The binder covers a patch of cytosine deaminase made up of one exposed helix, a neighbouring strand and the loop leading into it. Along the helix, small alanines lie among longer polar and charged side chains, while the strand and loop offer leucines and a cysteine. The binder, a 63-residue minibinder, lays two helices across this surface.

Target sequence: MAPHDLPEPRMITTPDYQALLQTAIAEARQGLAEGGVPIGAALYHNDGRLLGCGHNRRVQEGDPSVHGETDAFRKAGRQRRYQDTIMVTTLAPCWYCSGLVRQFNIGTVVVGESRTFQGGIDWLRENGVNVIDLDSQECVDLLGGFIAQYPEIWNEDIGE

Starting binder sequence: RKPFKMDDIEIDEDMSFEELKEAAKELGAEFRRELKRTGDEAVRDRHIELMDRIIELKEKYLQ

Predicted starting complex, target first:
Amino acid sequence: MAPHDLPEPRMITTPDYQALLQTAIAEARQGLAEGGVPIGAALYHNDGRLLGCGHNRRVQEGDPSVHGETDAFRKAGRQRRYQDTIMVTTLAPCWYCSGLVRQFNIGTVVVGESRTFQGGIDWLRENGVNVIDLDSQECVDLLGGFIAQYPEIWNEDIGE
Amino acid sequence: RKPFKMDDIEIDEDMSFEELKEAAKELGAEFRRELKRTGDEAVRDRHIELMDRIIELKEKYLQ
């Protein structure tokens, strides 16, 4: 009997969402260090495996379609199913990224904050997505600091 | 022993604005690789430290 036939430790039923958020925050700080909008995201499996992480690249790549969520999603590579995944993001997902969550049946969305931008989280909840808002002051301050310095870039990112 | 390959990438006070941006990109690629491979929280902590240092150094070019 090979060792991999033994039970593997599994993530408990209540993930440490604050710990998962730290990966999204690390990506957001990466984006800021690169000169871009500090919004980061990570896609995790419910068992605690990191599948992919990324950040907004509107400035870095000149591509406004690259949001933190879409960057994390593409960097996760092809998954066969997403029902048992968690999209963690520093800011509530906009309508576009909320559509990504629903299209692929991502089961859980963890947001660092929704004060700066509420996005599509009400629609996600109405459609059976488990939305957890951590109301992180760190995330609010990080994005808020950027908006104070570069309001025009932020306005572009939200279509204003 | 170096704990992470991220430590092989130099961040120097004398680096230009463009060099700092390139360093951030290289560190980001290494960060994602190491975190995905190991799941080690120390990788995130180190990456945040390095990004914060780059952000600090870039401020001298922003006014």

Every structure and binding effect described here, however plausible, is computed and not measured. Each variant is compared with its parent, the best design up to that point. Edited positions always belong to the binder.

## Variant 1: positions 31 and 51

This variant combines F to Y at position 31 with M to Q at position 51, and its predicted binding is far weaker than the parent's. In the parent, F31 rests on target A26 and E27, and M51 on target R29, Q30 and A33. The variant cannot be placed reliably on the target. Both edits bring polar groups into nonpolar packing, a plausible cost, but their effects cannot be separated.

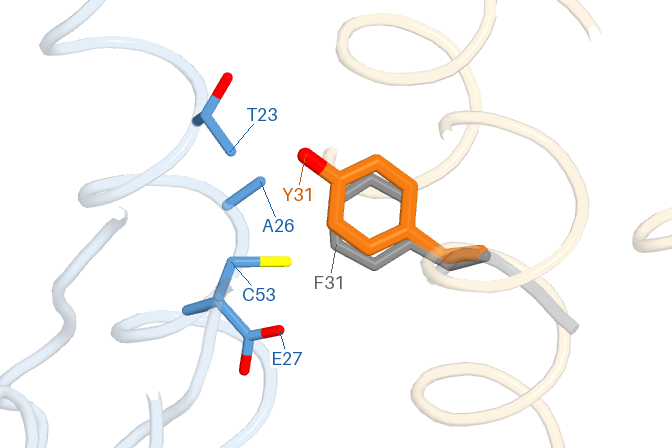
F to Y at position 31, with the variant overlaid on the parent's pose, the old side chain gray, the new one orange, and target T23, A26, E27 and C53 blue. Dashes in these pictures mark polar contacts in a single prediction; the description keeps to bonds found in a majority of the models.

## Variant 2: position 55

For I to M at position 55, the computed call is much worse. Binder I55, on the second helix, sits against target L32 and A33, and with methionine the modelled arrangement becomes uncertain. Methionine is just as nonpolar but longer and more flexible, which suggests that shape matters here. The parent stays.

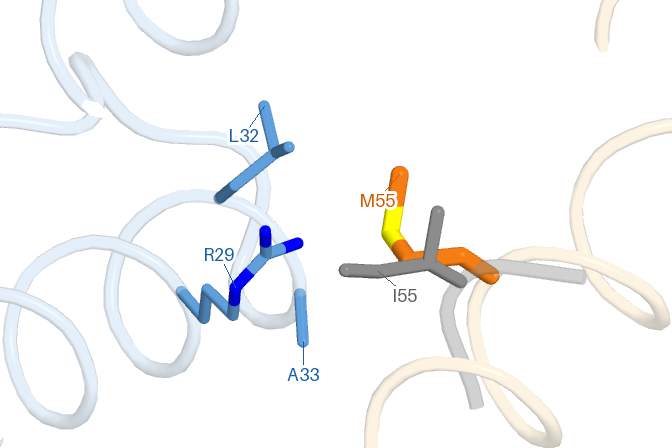
I to M at position 55, beside target R29, L32 and A33.

## Variant 3: position 44

R to K at position 44 looks like a step backward in the prediction. Binder R44 lies along target Q22 and T23, hydrogen bonding to T23 and to the backbone of A19. The lysine variant yields no dependable pose. Lysine may keep the burden of a long, charged side chain without reproducing the hydrogen bonds that offset it.

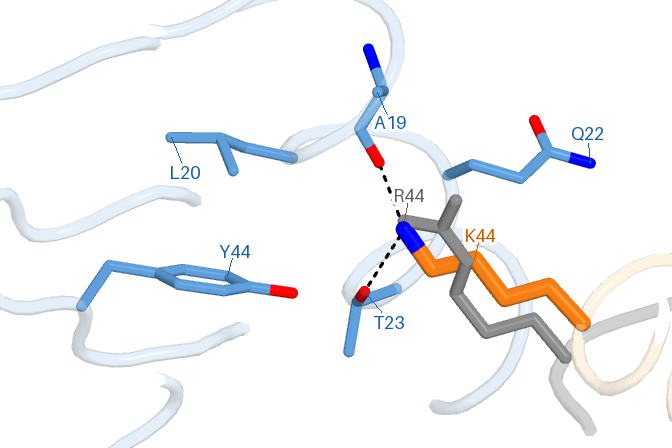
R to K at position 44, with target A19, L20, Q22, T23 and Y44.

## Variant 4: position 62

With L to F at position 62, the binder is expected to bind about as well as before. This residue, in the binder's tail, only grazes target Y150 as either leucine or phenylalanine. The ring finds no new surface to cover, and the edit is not kept.

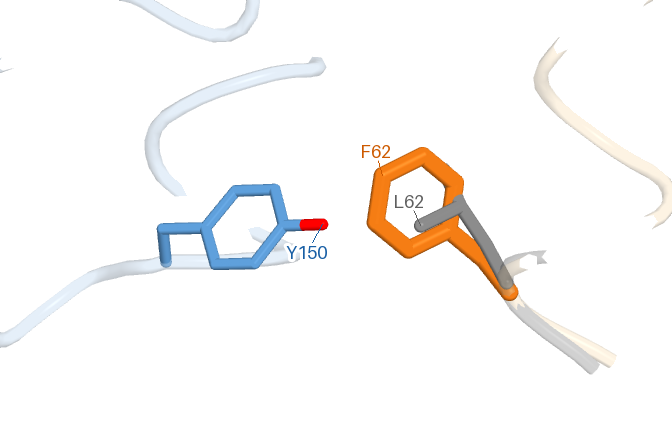
L to F at position 62, near target Y150.

## Variant 5: position 35

The variant with L to Y at position 35 has far weaker predicted binding than its parent. Binder L35, on the first helix, nestles against target T23 and L50. With tyrosine there is no trustworthy model of the complex. A rigid ring tipped with a hydroxyl is probably too large or too polar for this space.

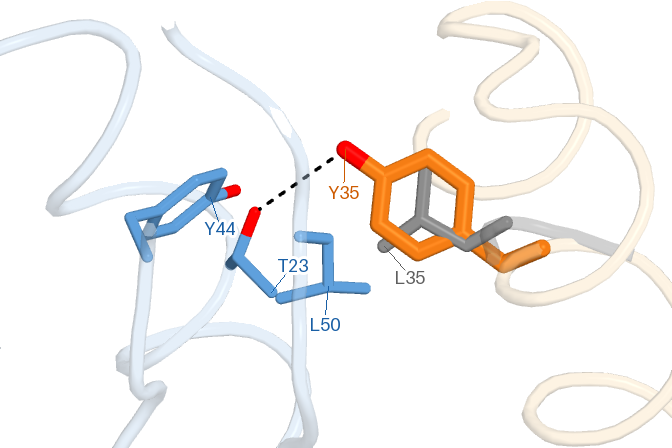
L to Y at position 35, among target T23, Y44 and L50.

## Variant 6: position 55

On I to L at position 55, the predicted verdict is much worse. The parent's packing on target L32 and A33 again gives way to an uncertain pose. Leucine has the same volume as isoleucine but branches farther from the backbone. Taken with the methionine result, this suggests that the site favors isoleucine's branch close to the helix.

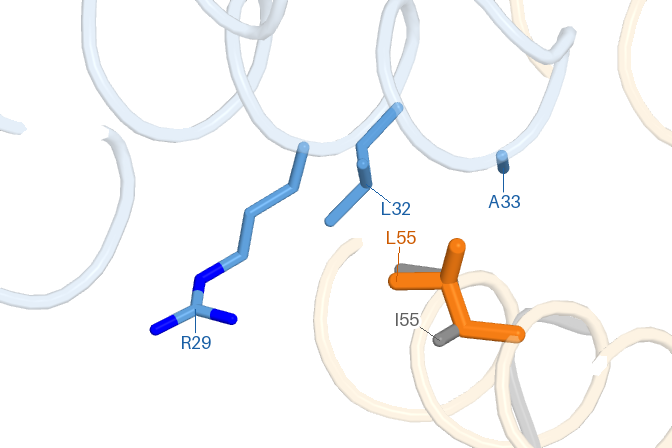
I to L at position 55, beside target R29, L32 and A33.

## Variant 7: positions 32 and 62

R to K at position 32, together with L to A at position 62, looks like a wash in the prediction. Binder R32 forms a salt bridge with target E27, hydrogen bonds to H55 and touches C53 and K75, with the like-charged R57 nearby. Lysine keeps the salt bridge, the C53 contact and the proximity to R57, but loses H55 and K75. Binder F31 also slips off target E27, and the tail now brushes target Q149 instead of Y150. The lost contacts appear dispensable, although the two edits could be offsetting each other. Neither is kept.

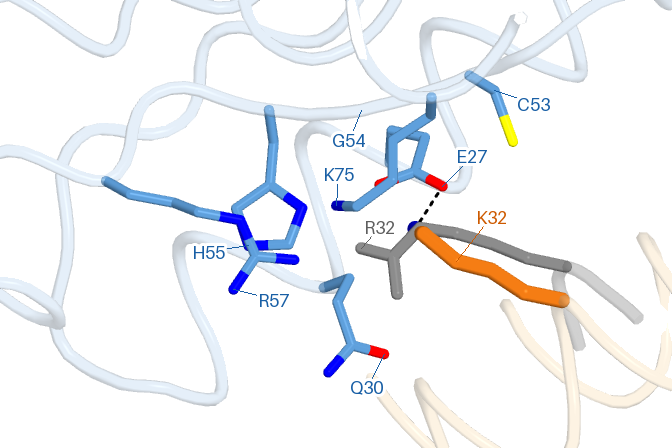
R to K at position 32, with target E27, Q30, C53, G54, H55, R57 and K75.

## Variant 8: position 36

As for K to M at position 36, the binder ends up with better predicted binding. Binder K36 donates a hydrogen bond to the backbone of target L51, whereas methionine packs against both L50 and L51. Covering these leucines with an uncharged side chain seems worth more than the hydrogen bond, even though binder L35 loses touch with target T23 and binder I48 with target R29. This variant becomes the parent.

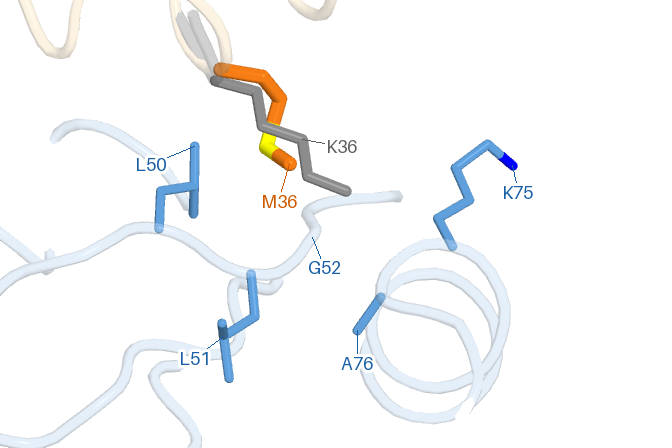
K to M at position 36, with target L50, L51, G52, K75 and A76.

## Variant 9: position 44

The variant with R to V at position 44 is predicted to bind more strongly than its parent. Valine gives up arginine's contacts with target A19 and T23 and only packs on Q22. Elsewhere, binder I55 picks up target R29 while binder M51 leaves target A33. The contacts alone do not explain the gain. A small nonpolar residue may simply cost less to hold at the interface than arginine or lysine. V44 is carried forward alongside M36.

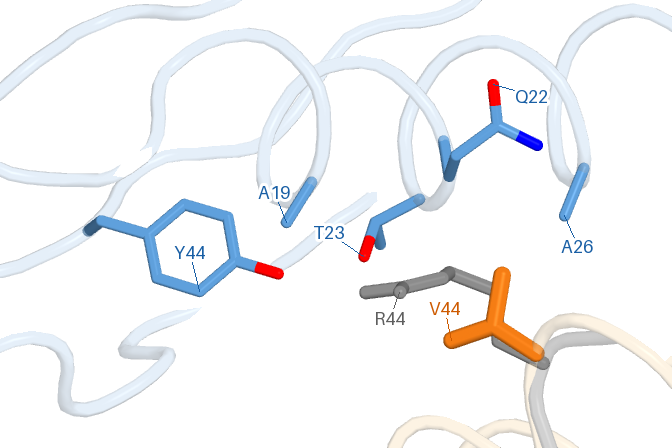
R to V at position 44, with target A19, Q22, T23, A26 and Y44.

## Variant 10: position 32

For R to E at position 32, the computed call is worse. In this parent, binder R32 pairs with target E27 but sits near the positive R57 and K75. Glutamate keeps the contact with target C53 and forms a salt bridge with K75, yet now faces the negative E27. Since lysine was tolerated here, pairing with E27 appears to be the more valuable option, and R32 stays.

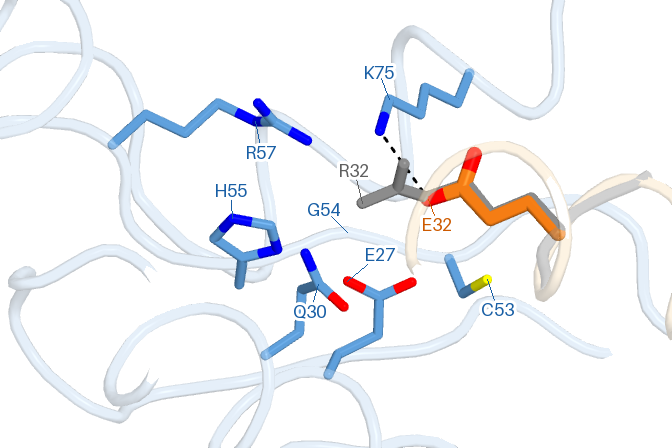
R to E at position 32, with target E27, Q30, C53, G54, H55, R57 and K75.

## Variant 11: position 62

L to R at position 62 looks like a setback in the prediction. Leucine skims target Q149 and Y150, while arginine skims only Q149, and binder I55 loses its contact with target R29. Such marginal contact at the edited site hardly accounts for the result, so the effect may be indirect. The edit is dropped.

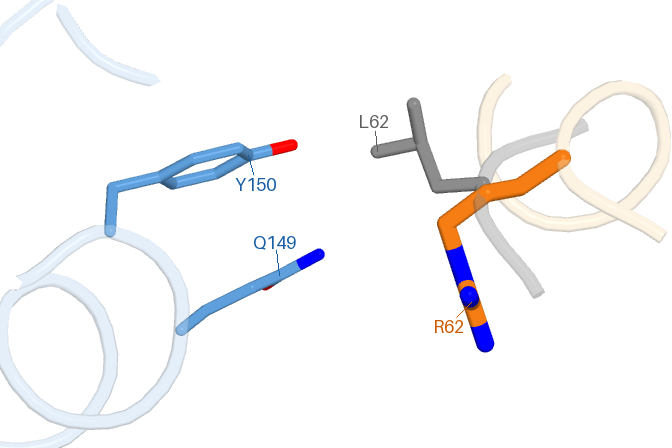
L to R at position 62, near target Q149 and Y150.

## Variant 12: position 52

With D to N at position 52, the binder is expected to bind far less well. Binder D52, on the second helix, lies against target R29 and forms a salt bridge with it. Asparagine is nearly the same shape but neutral, and the variant's placement becomes unreliable. This points to the negative charge as the important feature.

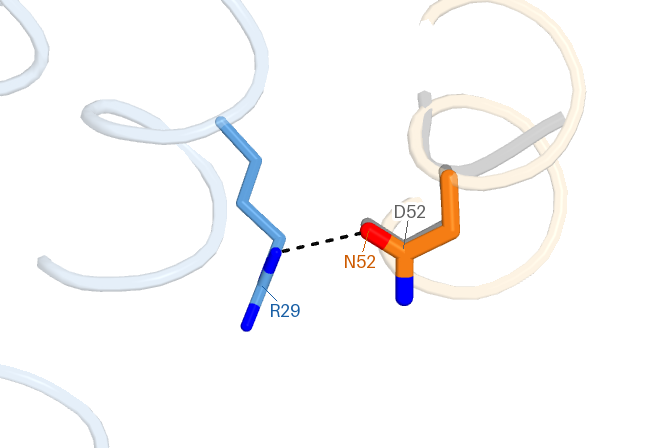
D to N at position 52, facing target R29.

## Variant 13: positions 51 and 58

This variant pairs M to R at position 51 with K to R at position 58, and its predicted binding is far weaker than the parent's. Binder M51 covers target R29 and Q30, while binder K58 touches target A33 and hydrogen bonds to the backbone of L32 and A33, at the end of the helix. No convincing pose emerges for the variant. Arginine at 51 might crowd and repel target R29, but the edit at 58 could also contribute.

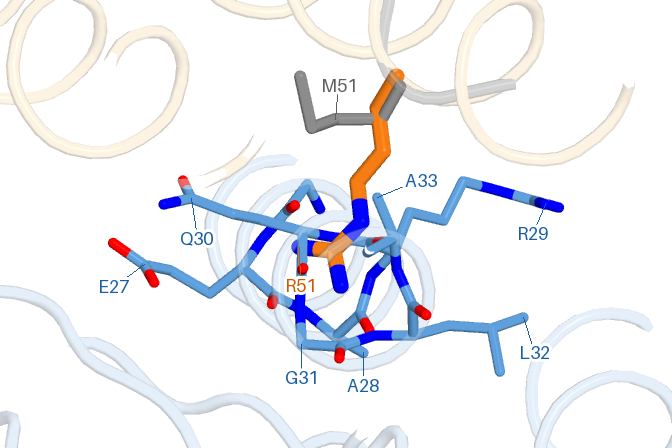
M to R at position 51, with the variant overlaid on the parent's pose, along the target stretch from A26 to A33.

## Variant 14: position 31

On F to E at position 31, the predicted verdict is much worse. The phenylalanine ring covers target A26 and E27, and with glutamate the modelled complex is ill-defined. The edit removes a broad nonpolar face and would put a negative charge beside target E27. As with the earlier tyrosine, added polarity is a likely problem.

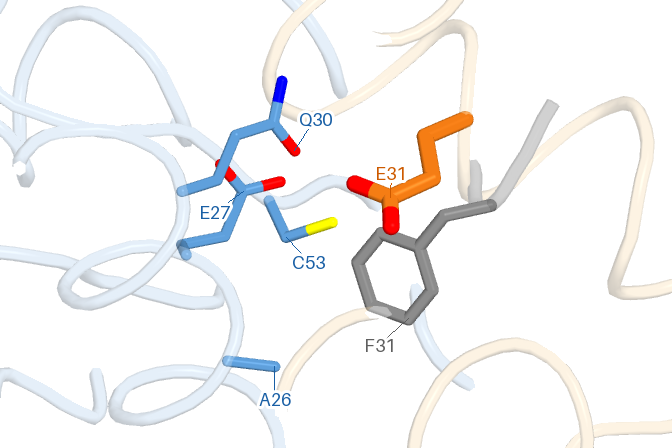
F to E at position 31, with the variant overlaid on the parent's pose, beside target A26, E27, Q30 and C53.

## Variant 15: position 24

A to F at position 24 looks like a large step backward in the prediction. Binder A24 touches target A33, and its backbone hydrogen bonds to target Q30, so the two helices approach closely here. The phenylalanine variant cannot be positioned with confidence, probably because there is no room for a ring.

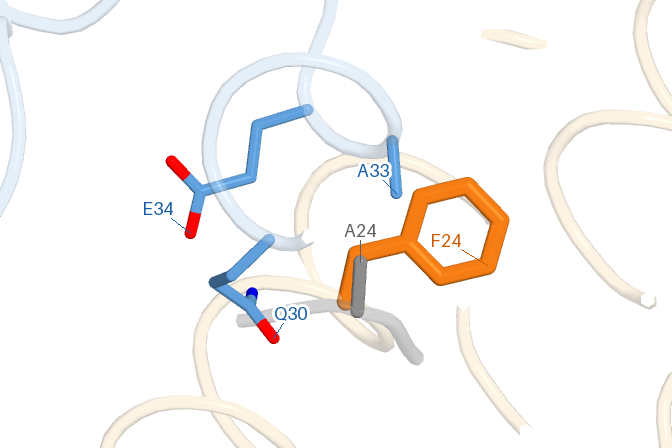
A to F at position 24, with target Q30, A33 and E34.

## Variant 16: positions 36 and 55

With M to L at position 36 and I to L at position 55, the binder ends up with much worse predicted binding. Binder L36 still reaches target L50 but not L51, and binder L55 keeps target L32 and A33 but not R29. Binder I54 also loses target A33, while the backbone of binder G28 gains a hydrogen bond to target Q30. Leucine at 55 already fared badly alone and could account for the drop, so leucine at 36 cannot be judged.

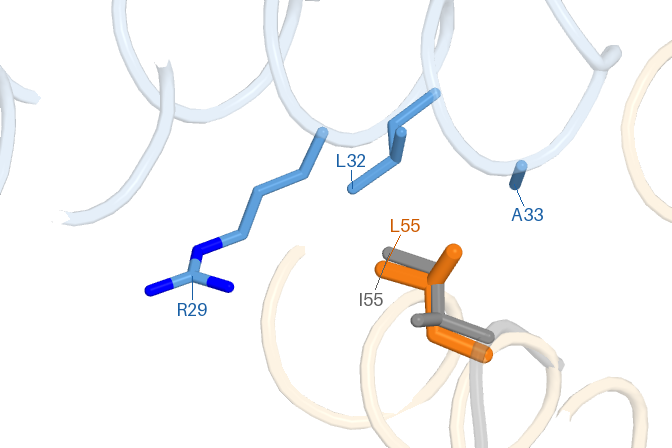
I to L at position 55, beside target R29, L32 and A33.

## Variant 17: position 48

The variant with I to D at position 48 has far weaker predicted binding than its parent. Binder I48 packs on target A26, whereas aspartate scarcely reaches A26 or R29 and forms no salt bridge. The interface also shifts: binder H47 loses its hydrogen bond to target Q30, and binder D52 and I54 lose packing on target R29 and A33, respectively. New contacts from binder G28, L35 and M51 do not compensate. The small nonpolar surface of A26 seems to need a nonpolar cover.

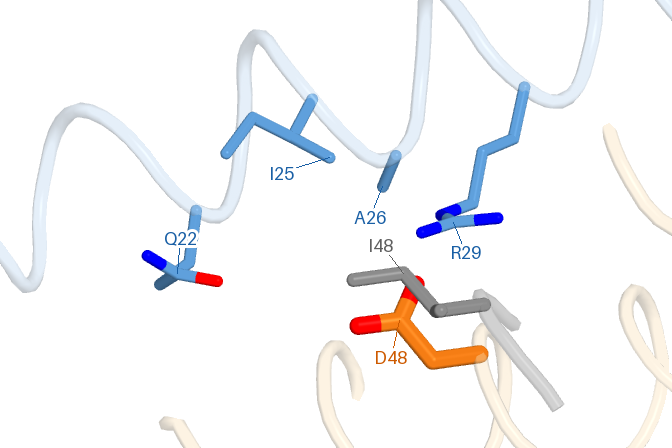
I to D at position 48, with target Q22, I25, A26 and R29.

## Variant 18: positions 17 and 21

For F to L at position 17 with K to I at position 21, the computed call is better. Both sit early in the first helix. Position 17 has no lasting contact with the target before or after, and position 21 packs on target E34 as either lysine or isoleucine. The contacts therefore leave the gain unexplained. It may arise from packing within the binder, and neither edit can be credited alone. Both are kept.

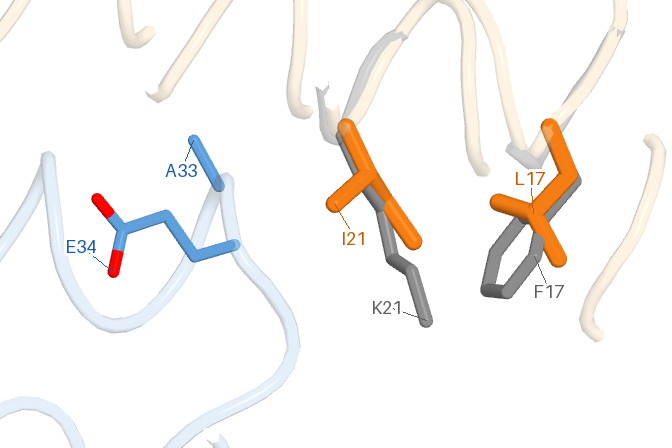
K to I at position 21 and F to L at position 17, shown with target A33 and E34.

## The resulting design

Variant 18 is the best overall, carrying L17, I21, M36 and V44. It is predicted to bind far better than the starting design, and its interface is modelled with confidence.

Final binder sequence: RKPFKMDDIEIDEDMSLEELIEAAKELGAEFRRELMRTGDEAVVDRHIELMDRIIELKEKYLQ

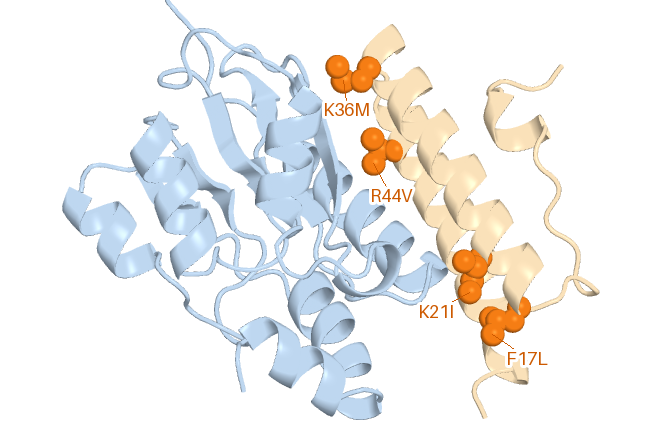
The whole final complex, with the target pale blue, the binder pale orange and the side chains that differ from the start as orange spheres.

## What this target wants

The predictions favor closely fitted nonpolar side chains along the target helix: binder F31 and I48 over target A26, I55 against target L32 and A33, and a small A24 where the helices meet. Binder M51 and K58 also sit on this helix and are best retained, although each was changed only alongside another edit. At the target's L50 and L51, the favored residues are binder L35 and M36. Opposite target Q22, valine at position 44 is preferred to a long positive side chain.

Two charges are worth keeping: binder D52 against target R29, and a positive residue at position 32 against target E27. The pair L17 and I21 is favored as a unit, while the tail at position 62 shows no benefit from any residue tried.

The predictions argue against large rings at positions 24 and 35, acidic residues at 31, 32 and 48, a neutral amide at 52 and arginine at 62. They also counsel caution with conservative swaps, since even leucine or methionine at position 55 carries a large predicted cost.